User: The target is Fimbrial-type adhesion domain-containing protein, from Enterobacteriaceae.

Target sequence: MPDVRRSDLVRQGAGRYTGVTKEFNINLACGNMPRVTVKFNGDKMPGIASEDVLVNKLSGNDNIGIQLFYKNNAMKIGENIELLSAAADSENLKFNAYYYYKGGAVQSGPIKSQTEFTFTYE

Starting minibinder: DEDSKYRYIATINLNPGGPIGRRFLRAEAYTEDLNGKRVRVKDMDVVPLRNEKGEVYRVIITVRPFKNEEERRKIRRVSIKGKLRFLAHL

Backbone model:
């Protein structure tokens, strides 16, 4: 993740921190114009109604997590989401990871969130 | 090239300092046939590319789930699984 200051998280307030992001791209090369879906699975941050925040796996800042976006849509954890109804021979799928701040005290320390992605072609 | 017709390639491009970090742990692939039977694909390659710091910035996953059109018609779905990690220090 890009660096972020604890004061900047707190100043923006609870929710997705929009001051920095990490883009990651998944290029797909496949024939037969398949329908493509994605699922991001993993441990959810408790108390988030949208179920789209990956929890910090490390102690110290359990109120900070990672929220994944495709375009303007947050990726609900554990849900299969259609990205393409008929993929071209080459597709570039752009995702953004954001810090999510639930509120409360923020401590110095490491953050680790993780997800298992599944791309399905049909 | 006959082999190219029956391969699925997923390239995961990470900007410098990507979420995978220095280790790419695993990717797996599966087929599901018309009856819902899932089988792990054995004919696959996973190639992590590293920067000068040893950080993984790209992973190329090539999956060859079938050899010919007859086998392809029996397969309803192909899935590619992998792991991402998002690391930071506050």
């Amino acid at each position: 993740m890009p660096d972020v200051r604890r004061s900047d998280l707190v100043r923006q307030g609870a929710g997705r921190y929009t001051g920095v992001t990490k883009e990651f791209n998944i290029n797909l090369a496949c024939g037969n114009m398949p329908r493509v879906t994605v699922k991001f699975n993993g441990d959810k941050m408790p108390g988030i109604a949208s179920e789209d925040v990956l929890v910090n796996k490390l102690s110290g800042n359990d109120n900070i997590g990672i929220q994944l976006f495709y375009k303007n849509n947050a990726m609900k954890i554990g849900e299969n989401i259609e990205l393409l109804s008929a993929a071209a021979d080459s597709e570039n799928l752009k995702f953004n990871a954001y810090y999510y701040y639930k509120g409360g005290a923020v401590q110095s320390g490491p953050i680790k969130s993780q997800t298992e992605f599944t791309f399905t072609y049909e | 090239d006959e082999d190219s017709k029956y391969r699925y390639i997923a390239t995961i491009n990470l900007n410098p300092g990507g979420p995978i970090g220095r280790r790419f742990l695993r990717a797996e692939a599966y087929t599901e046939d018309l009856n819902g039977k899932r089988v792990r694909v054995k004919d696959m390659d996973v190639v992590p590319l590293r920067n000068e710091k040893g950080e993984v910035y790209r992973v190329i996953i090539t999956v060859r789930p079938f050899k010919n059109e007859e086998e392809r018609r029996k397969i309803r779905r192909v899935s590619i699984k992998g792991k991402l990690r998002f690391l930071a220090h506050l």

Model: All structures and outcomes here are predictions, not measurements, and may not reflect real binding.

User: Binder R77, in strand 6, lies against target T120 and forms a salt bridge with E122. If I introduce R77->G, does predicted binding go down?

Model: No, it holds steady. Glycine only grazes target Y121 and E122, so the salt bridge seems dispensable. The start remains the incumbent, the best design so far, on which each variant is built.

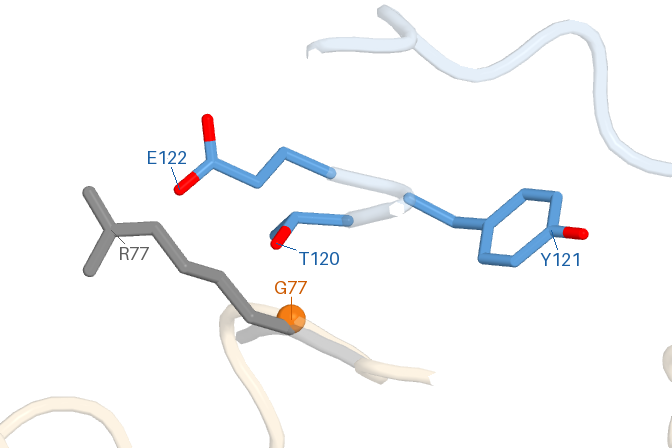
R77->G beside target T120, Y121 and E122, with the old side chain gray, the new orange and target residues blue. Here and below, any dashes link polar atoms that lie close in one sampled model; the text goes by what most predictions agree on, which may be fewer bonds.

User: Binder loop residue P16 hydrogen-bonds through its backbone to target K22, while binder R76 skims target Y121 and E122. Is P16->E/R76->K expected to keep, gain or lose binding?

Model: Likely to keep it. Both contacts persist, probably because neither needs a particular side chain. The incumbent stays.

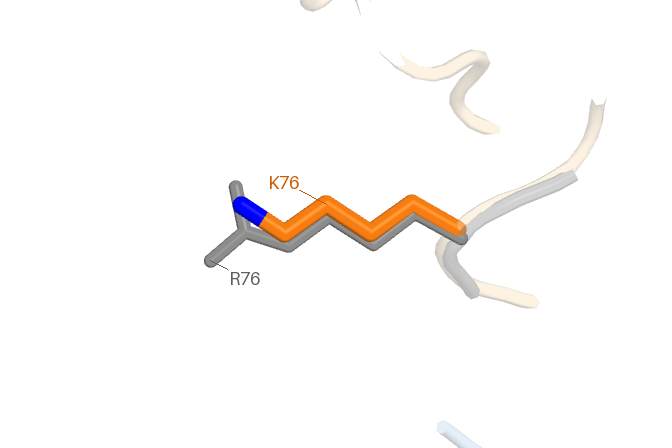
R76->K, with no target residue near enough to draw.

User: Binder H89, in strand 6, rests on target G109 and P110. Is H89->Q predicted to bind tighter or looser than the incumbent?

Model: Neither, so it is set aside. Glutamine keeps the G109 contact but leaves P110, suggesting the ring adds little.

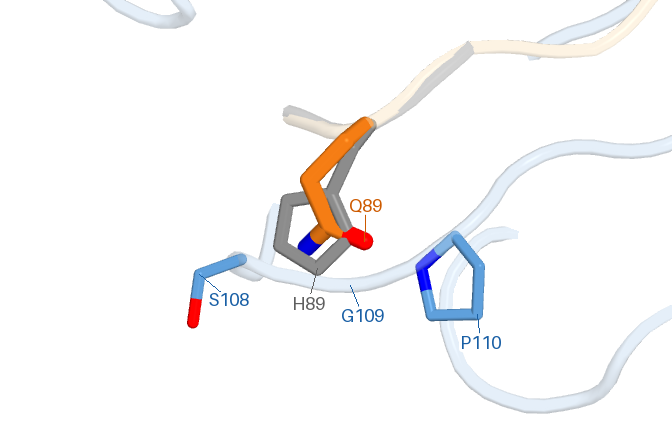
H89->Q beside target S108, G109 and P110.

User: Binder I9, in strand 1, pairs backbones with target A29, and binder S79, in strand 6, hydrogen-bonds to target T120. Sort I9->T/S79->F: stronger, weaker or no change.

Model: Predicted stronger, and it becomes the incumbent. T9 keeps the pairing, while F79 lies across target T118 and T120. The ring plausibly covers their methyl groups, though neither swap can be credited alone.

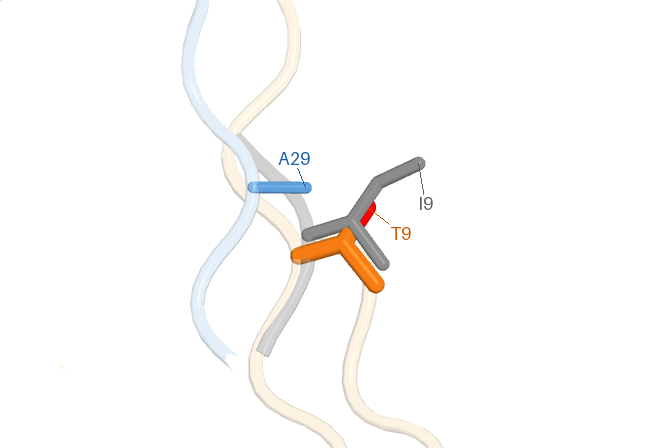
I9->T beside target A29.

User: Binder L87 pairs backbones with target M1 and leans on K112. Does L87->H lower predicted binding?

Model: No, it stays level. Histidine preserves both contacts, so leucine seems unnecessary here. The incumbent stands.

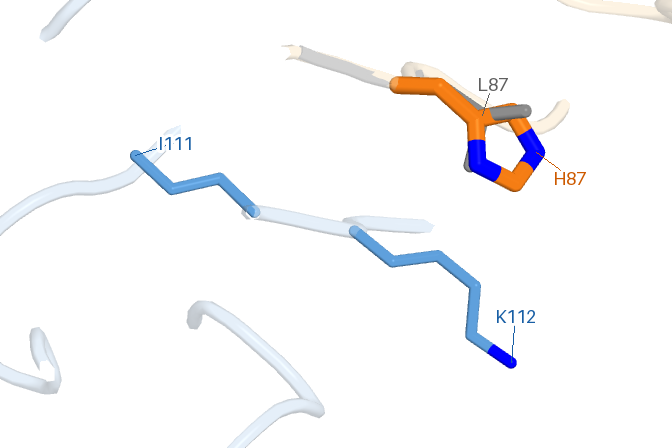
L87->H beside target I111 and K112.

User: Binder K81, in strand 6, touches target T118. Should I expect K81->T to keep, gain or lose binding?

Model: Likely to keep it, leaving the incumbent in place. Threonine adds hydrogen bonds to target T118 and the F117 backbone, which may merely replace bonds to water.

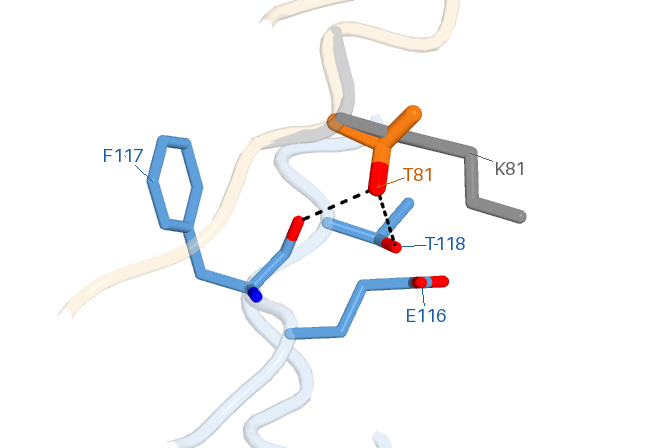
K81->T beside target E116, F117 and T118.

User: The binder's terminal L90 nestles against target R6, L9 and I111. Is L90->I modelled as tighter or looser?

Model: Neither, so L90 stays. Isoleucine keeps the backbone bonds and meets target V4, R6, I64 and I111, apparently an even hydrophobic trade.

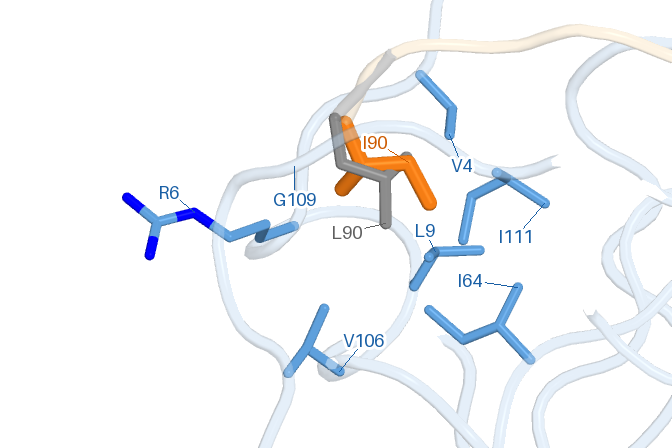
L90->I among target V4, R6, L9, I64 and I111.

User: Binder Y8, in strand 1, contacts target C30 and Y121 and hydrogen-bonds to N32. Is Y8->L stronger, weaker or unchanged?

Model: No predicted change, and no new incumbent. Leucine touches target C30, M33 and Y121, and the added nonpolar contact may offset the lost hydrogen bond.

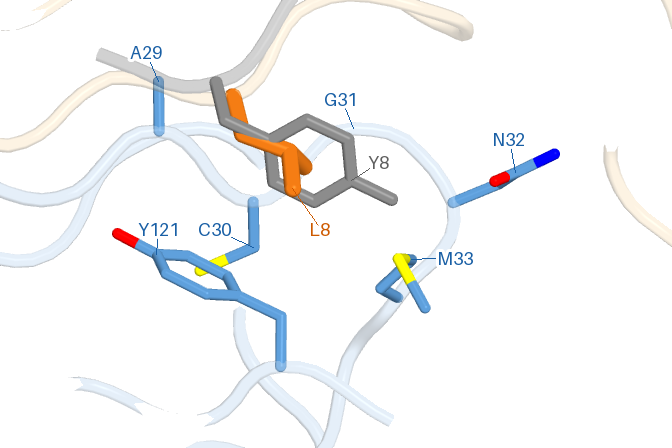
Y8->L beside target C30, N32, M33 and Y121.

User: Binder N13 pairs with target N25, and binder F86 sits among target M1, F24, I66, L68 and A97. With N13->L/F86->N, does predicted binding go down?

Model: Yes, it drops, and the incumbent stays. L13 keeps its contacts. N86 retains backbone pairing with target S113 but loses F24, I66, L68 and A97. A small polar group in that greasy pocket is the likely cause, although the swaps are not separated.

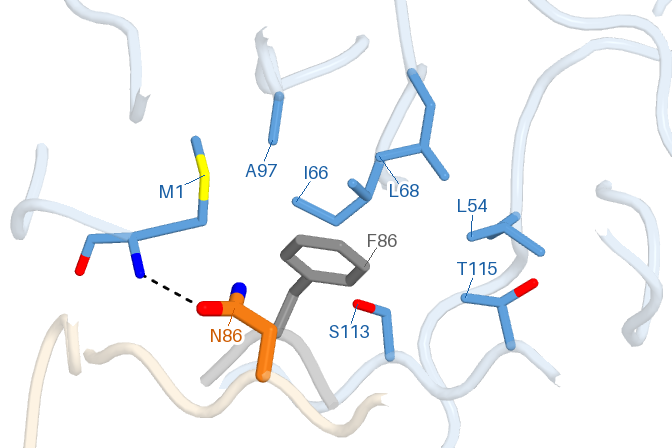
F86->N among target M1, I66, L68, A97 and S113.

User: Binder A10, in strand 1, hardly reaches target N27, L28 and Y121. Is A10->Q expected to keep, gain or lose binding?

Model: Likely to gain, making this the incumbent. Glutamine fits against target L28, F119 and Y121 and hydrogen-bonds to Y121. It probably fills space alanine leaves empty while finding a partner for its polar tip.

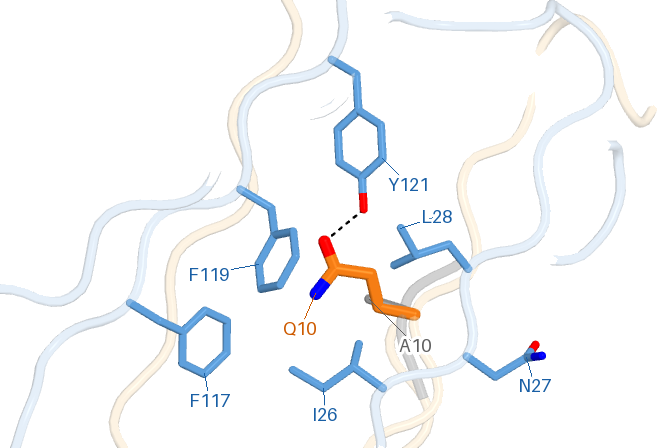
A10->Q among target L28, F119 and Y121.

User: Binder loop residue R7 brushes target A29 and C30. Binder L84 presses on target F24 and F117 and pairs with T115. Is R7->P/L84->F tighter or looser?

Model: Far looser in the prediction, so neither swap is kept. P7 grazes target G31 and N32, and F84 loses target F117. Strand 1 slips, pairing binder T11 with target A29 and binder N13 with target N27. Proline may distort the approach to that strand, or phenylalanine may crowd its site; this variant cannot distinguish them.

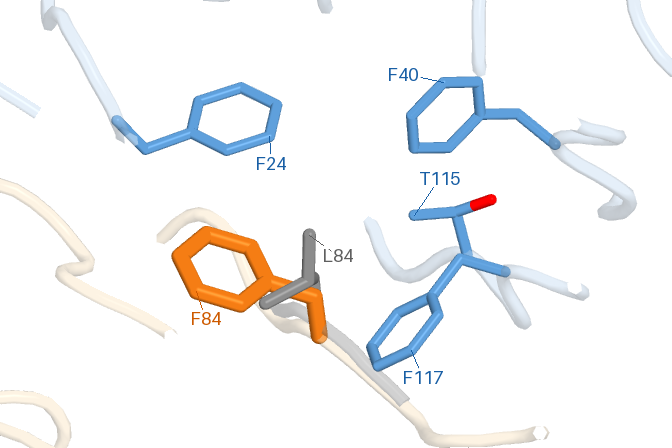
L84->F among target F24, F40, T115 and F117.

User: Binder R85, in strand 6, only skirts target S113 and Q114. Sort R85->E: stronger, weaker or no change.

Model: No change is predicted, so R85 stays. Glutamate hydrogen-bonds to target Q114, perhaps too exposed a contact to matter.

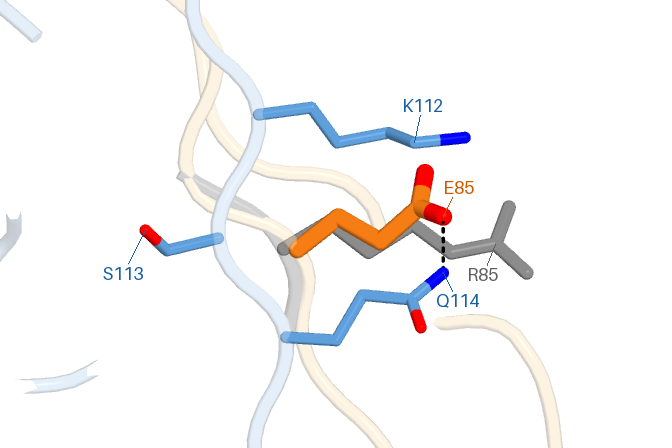
R85->E beside target K112, S113 and Q114.

User: If I introduce R85->I at that same lightly engaged position, does predicted binding fall?

Model: No, it holds, as does the incumbent. Isoleucine rests against target K112. Positive, negative and nonpolar residues fare alike, suggesting a permissive position.

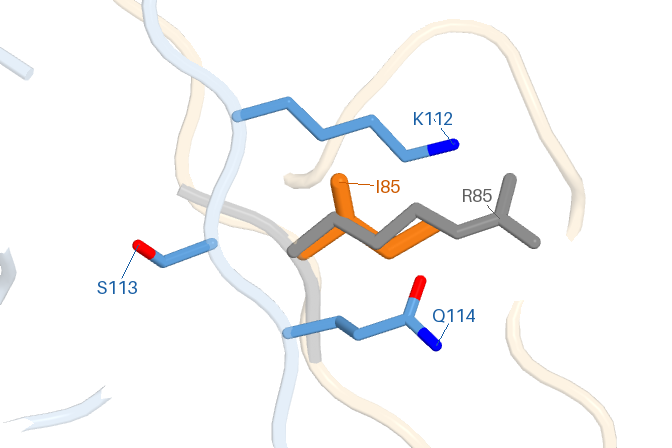
R85->I beside target K112, S113 and Q114.

User: Binder A88 touches target M1, Y99 and I111, and binder L90 meets target R6, L9 and I111. Is A88->F/L90->I expected to keep, gain or lose binding?

Model: Likely to keep it, so the incumbent remains. F88 reaches target I66, and I90 meets target I64 and Y99, but binder L87 loses its pairing with target M1. Gains and losses may cancel.

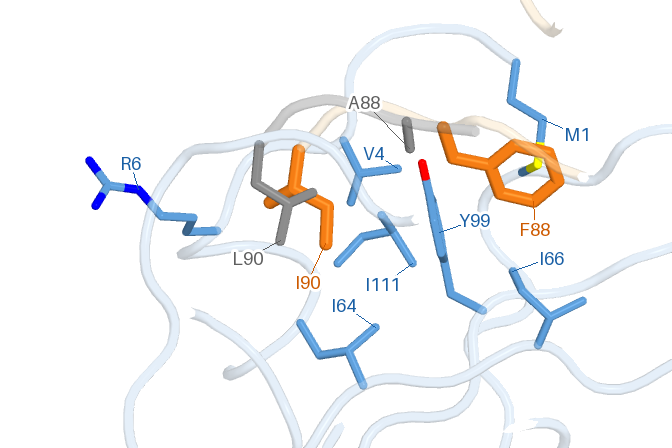
A88->F/L90->I among target M1, I64, I66, Y99 and I111.

User: Binder R22, in strand 2, has no lasting target contact. Is R22->V tighter or looser than the incumbent?

Model: Predicted tighter, and it takes over. Valine settles against target K22, and binder Q10 now also reaches target I26. Valine probably suits the lysine's hydrocarbon stem, and removing arginine may ease charge repulsion.

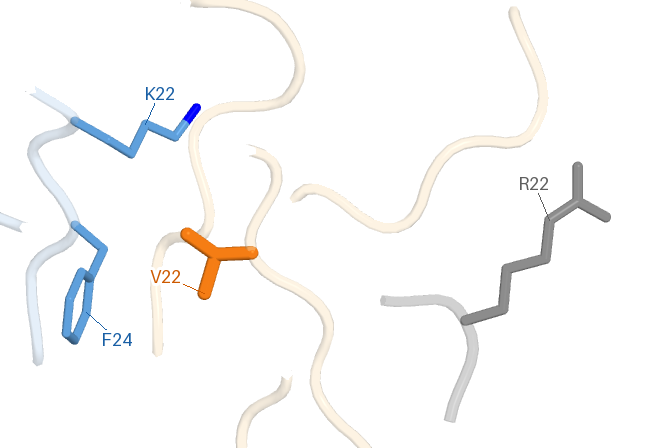
R22->V beside target K22 and F24, with the old binder overlaid on the new pose.

User: Binder V22 now touches target K22. Which bin fits V22->I: stronger, weaker or no change?

Model: No computed change, so valine stays. Isoleucine also reaches target F24, but the smaller branched side chain seems sufficient.

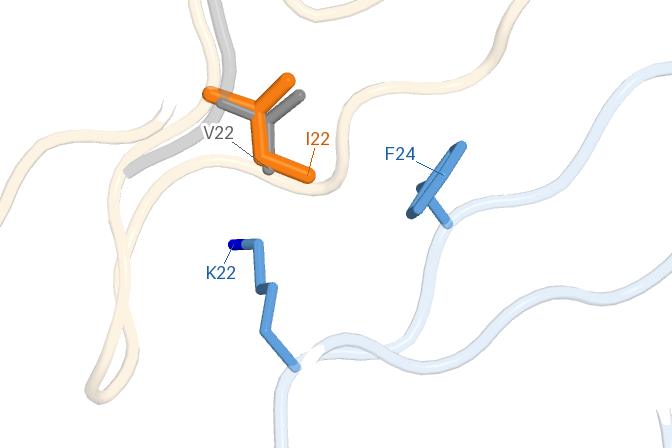
V22->I beside target K22 and F24.

User: Binder L84 still lies against target F24 and F117 and pairs with T115. Does L84->G bring predicted binding down?

Model: Yes, sharply, and the incumbent stands. The binder shifts, G84 pairs with target F117 instead, and strand 1 slips again. Leucine probably holds the strands in register by fitting against those rings, which would also explain the similar slip in the variant carrying bulkier F84.

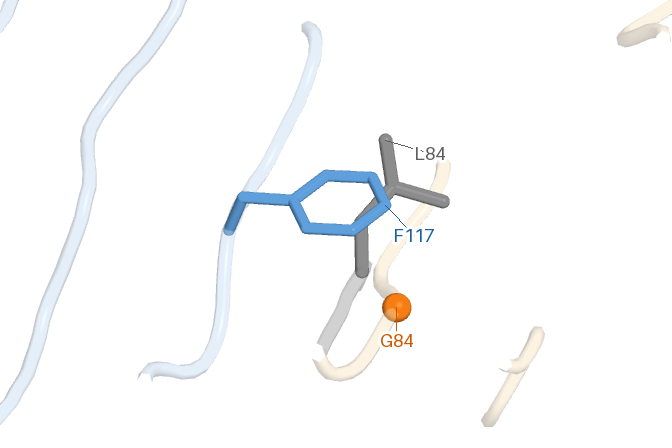
L84->G beside target F117, with the old binder overlaid on the new pose.

User: Which design ranks best overall?

Model: The one carrying I9->T/A10->Q/R22->V/S79->F, predicted to bind far better than the start, with a confidently modelled interface.

Its sequence: DEDSKYRYTQTINLNPGGPIGVRFLRAEAYTEDLNGKRVRVKDMDVVPLRNEKGEVYRVIITVRPFKNEEERRKIRRVFIKGKLRFLAHL

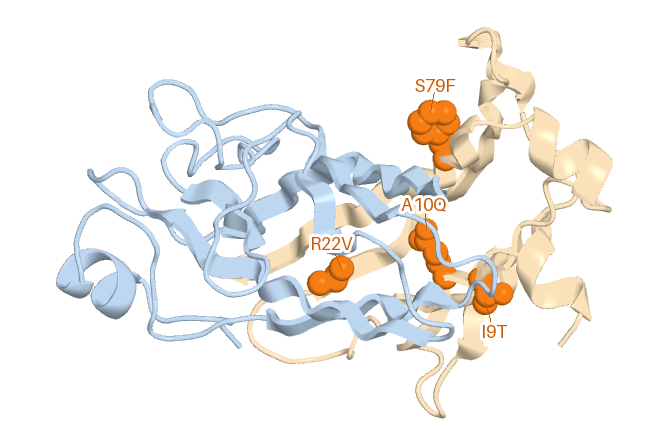
The final complex, with the target pale blue, the binder pale orange and side chains that differ from the start as orange spheres.

User: What does this target want from a binder?

Model: The predictions favor backbone pairing of binder strand 1 with target N25 to A29, and strand 6 with target G109 to Y121. Hydrophobic anchors appear to secure it: leucine at binder 84 against target F24 and F117, and probably phenylalanine at binder 86 in the neighboring pocket.

They also favor glutamine at binder 10, reaching target Y121, and a branched nonpolar residue at binder 22, beside target K22. An aromatic at binder 79 may help, though it is only seen together with T9.

Binder positions 8, 77, 81, 85 and 87 to 90 tolerate the swaps tried, and an extra hydrogen bond alone promises no gain. Avoid glycine at 84 and, on the less certain evidence of paired swaps, a small polar residue at 86, extra bulk at 84 or proline at 7.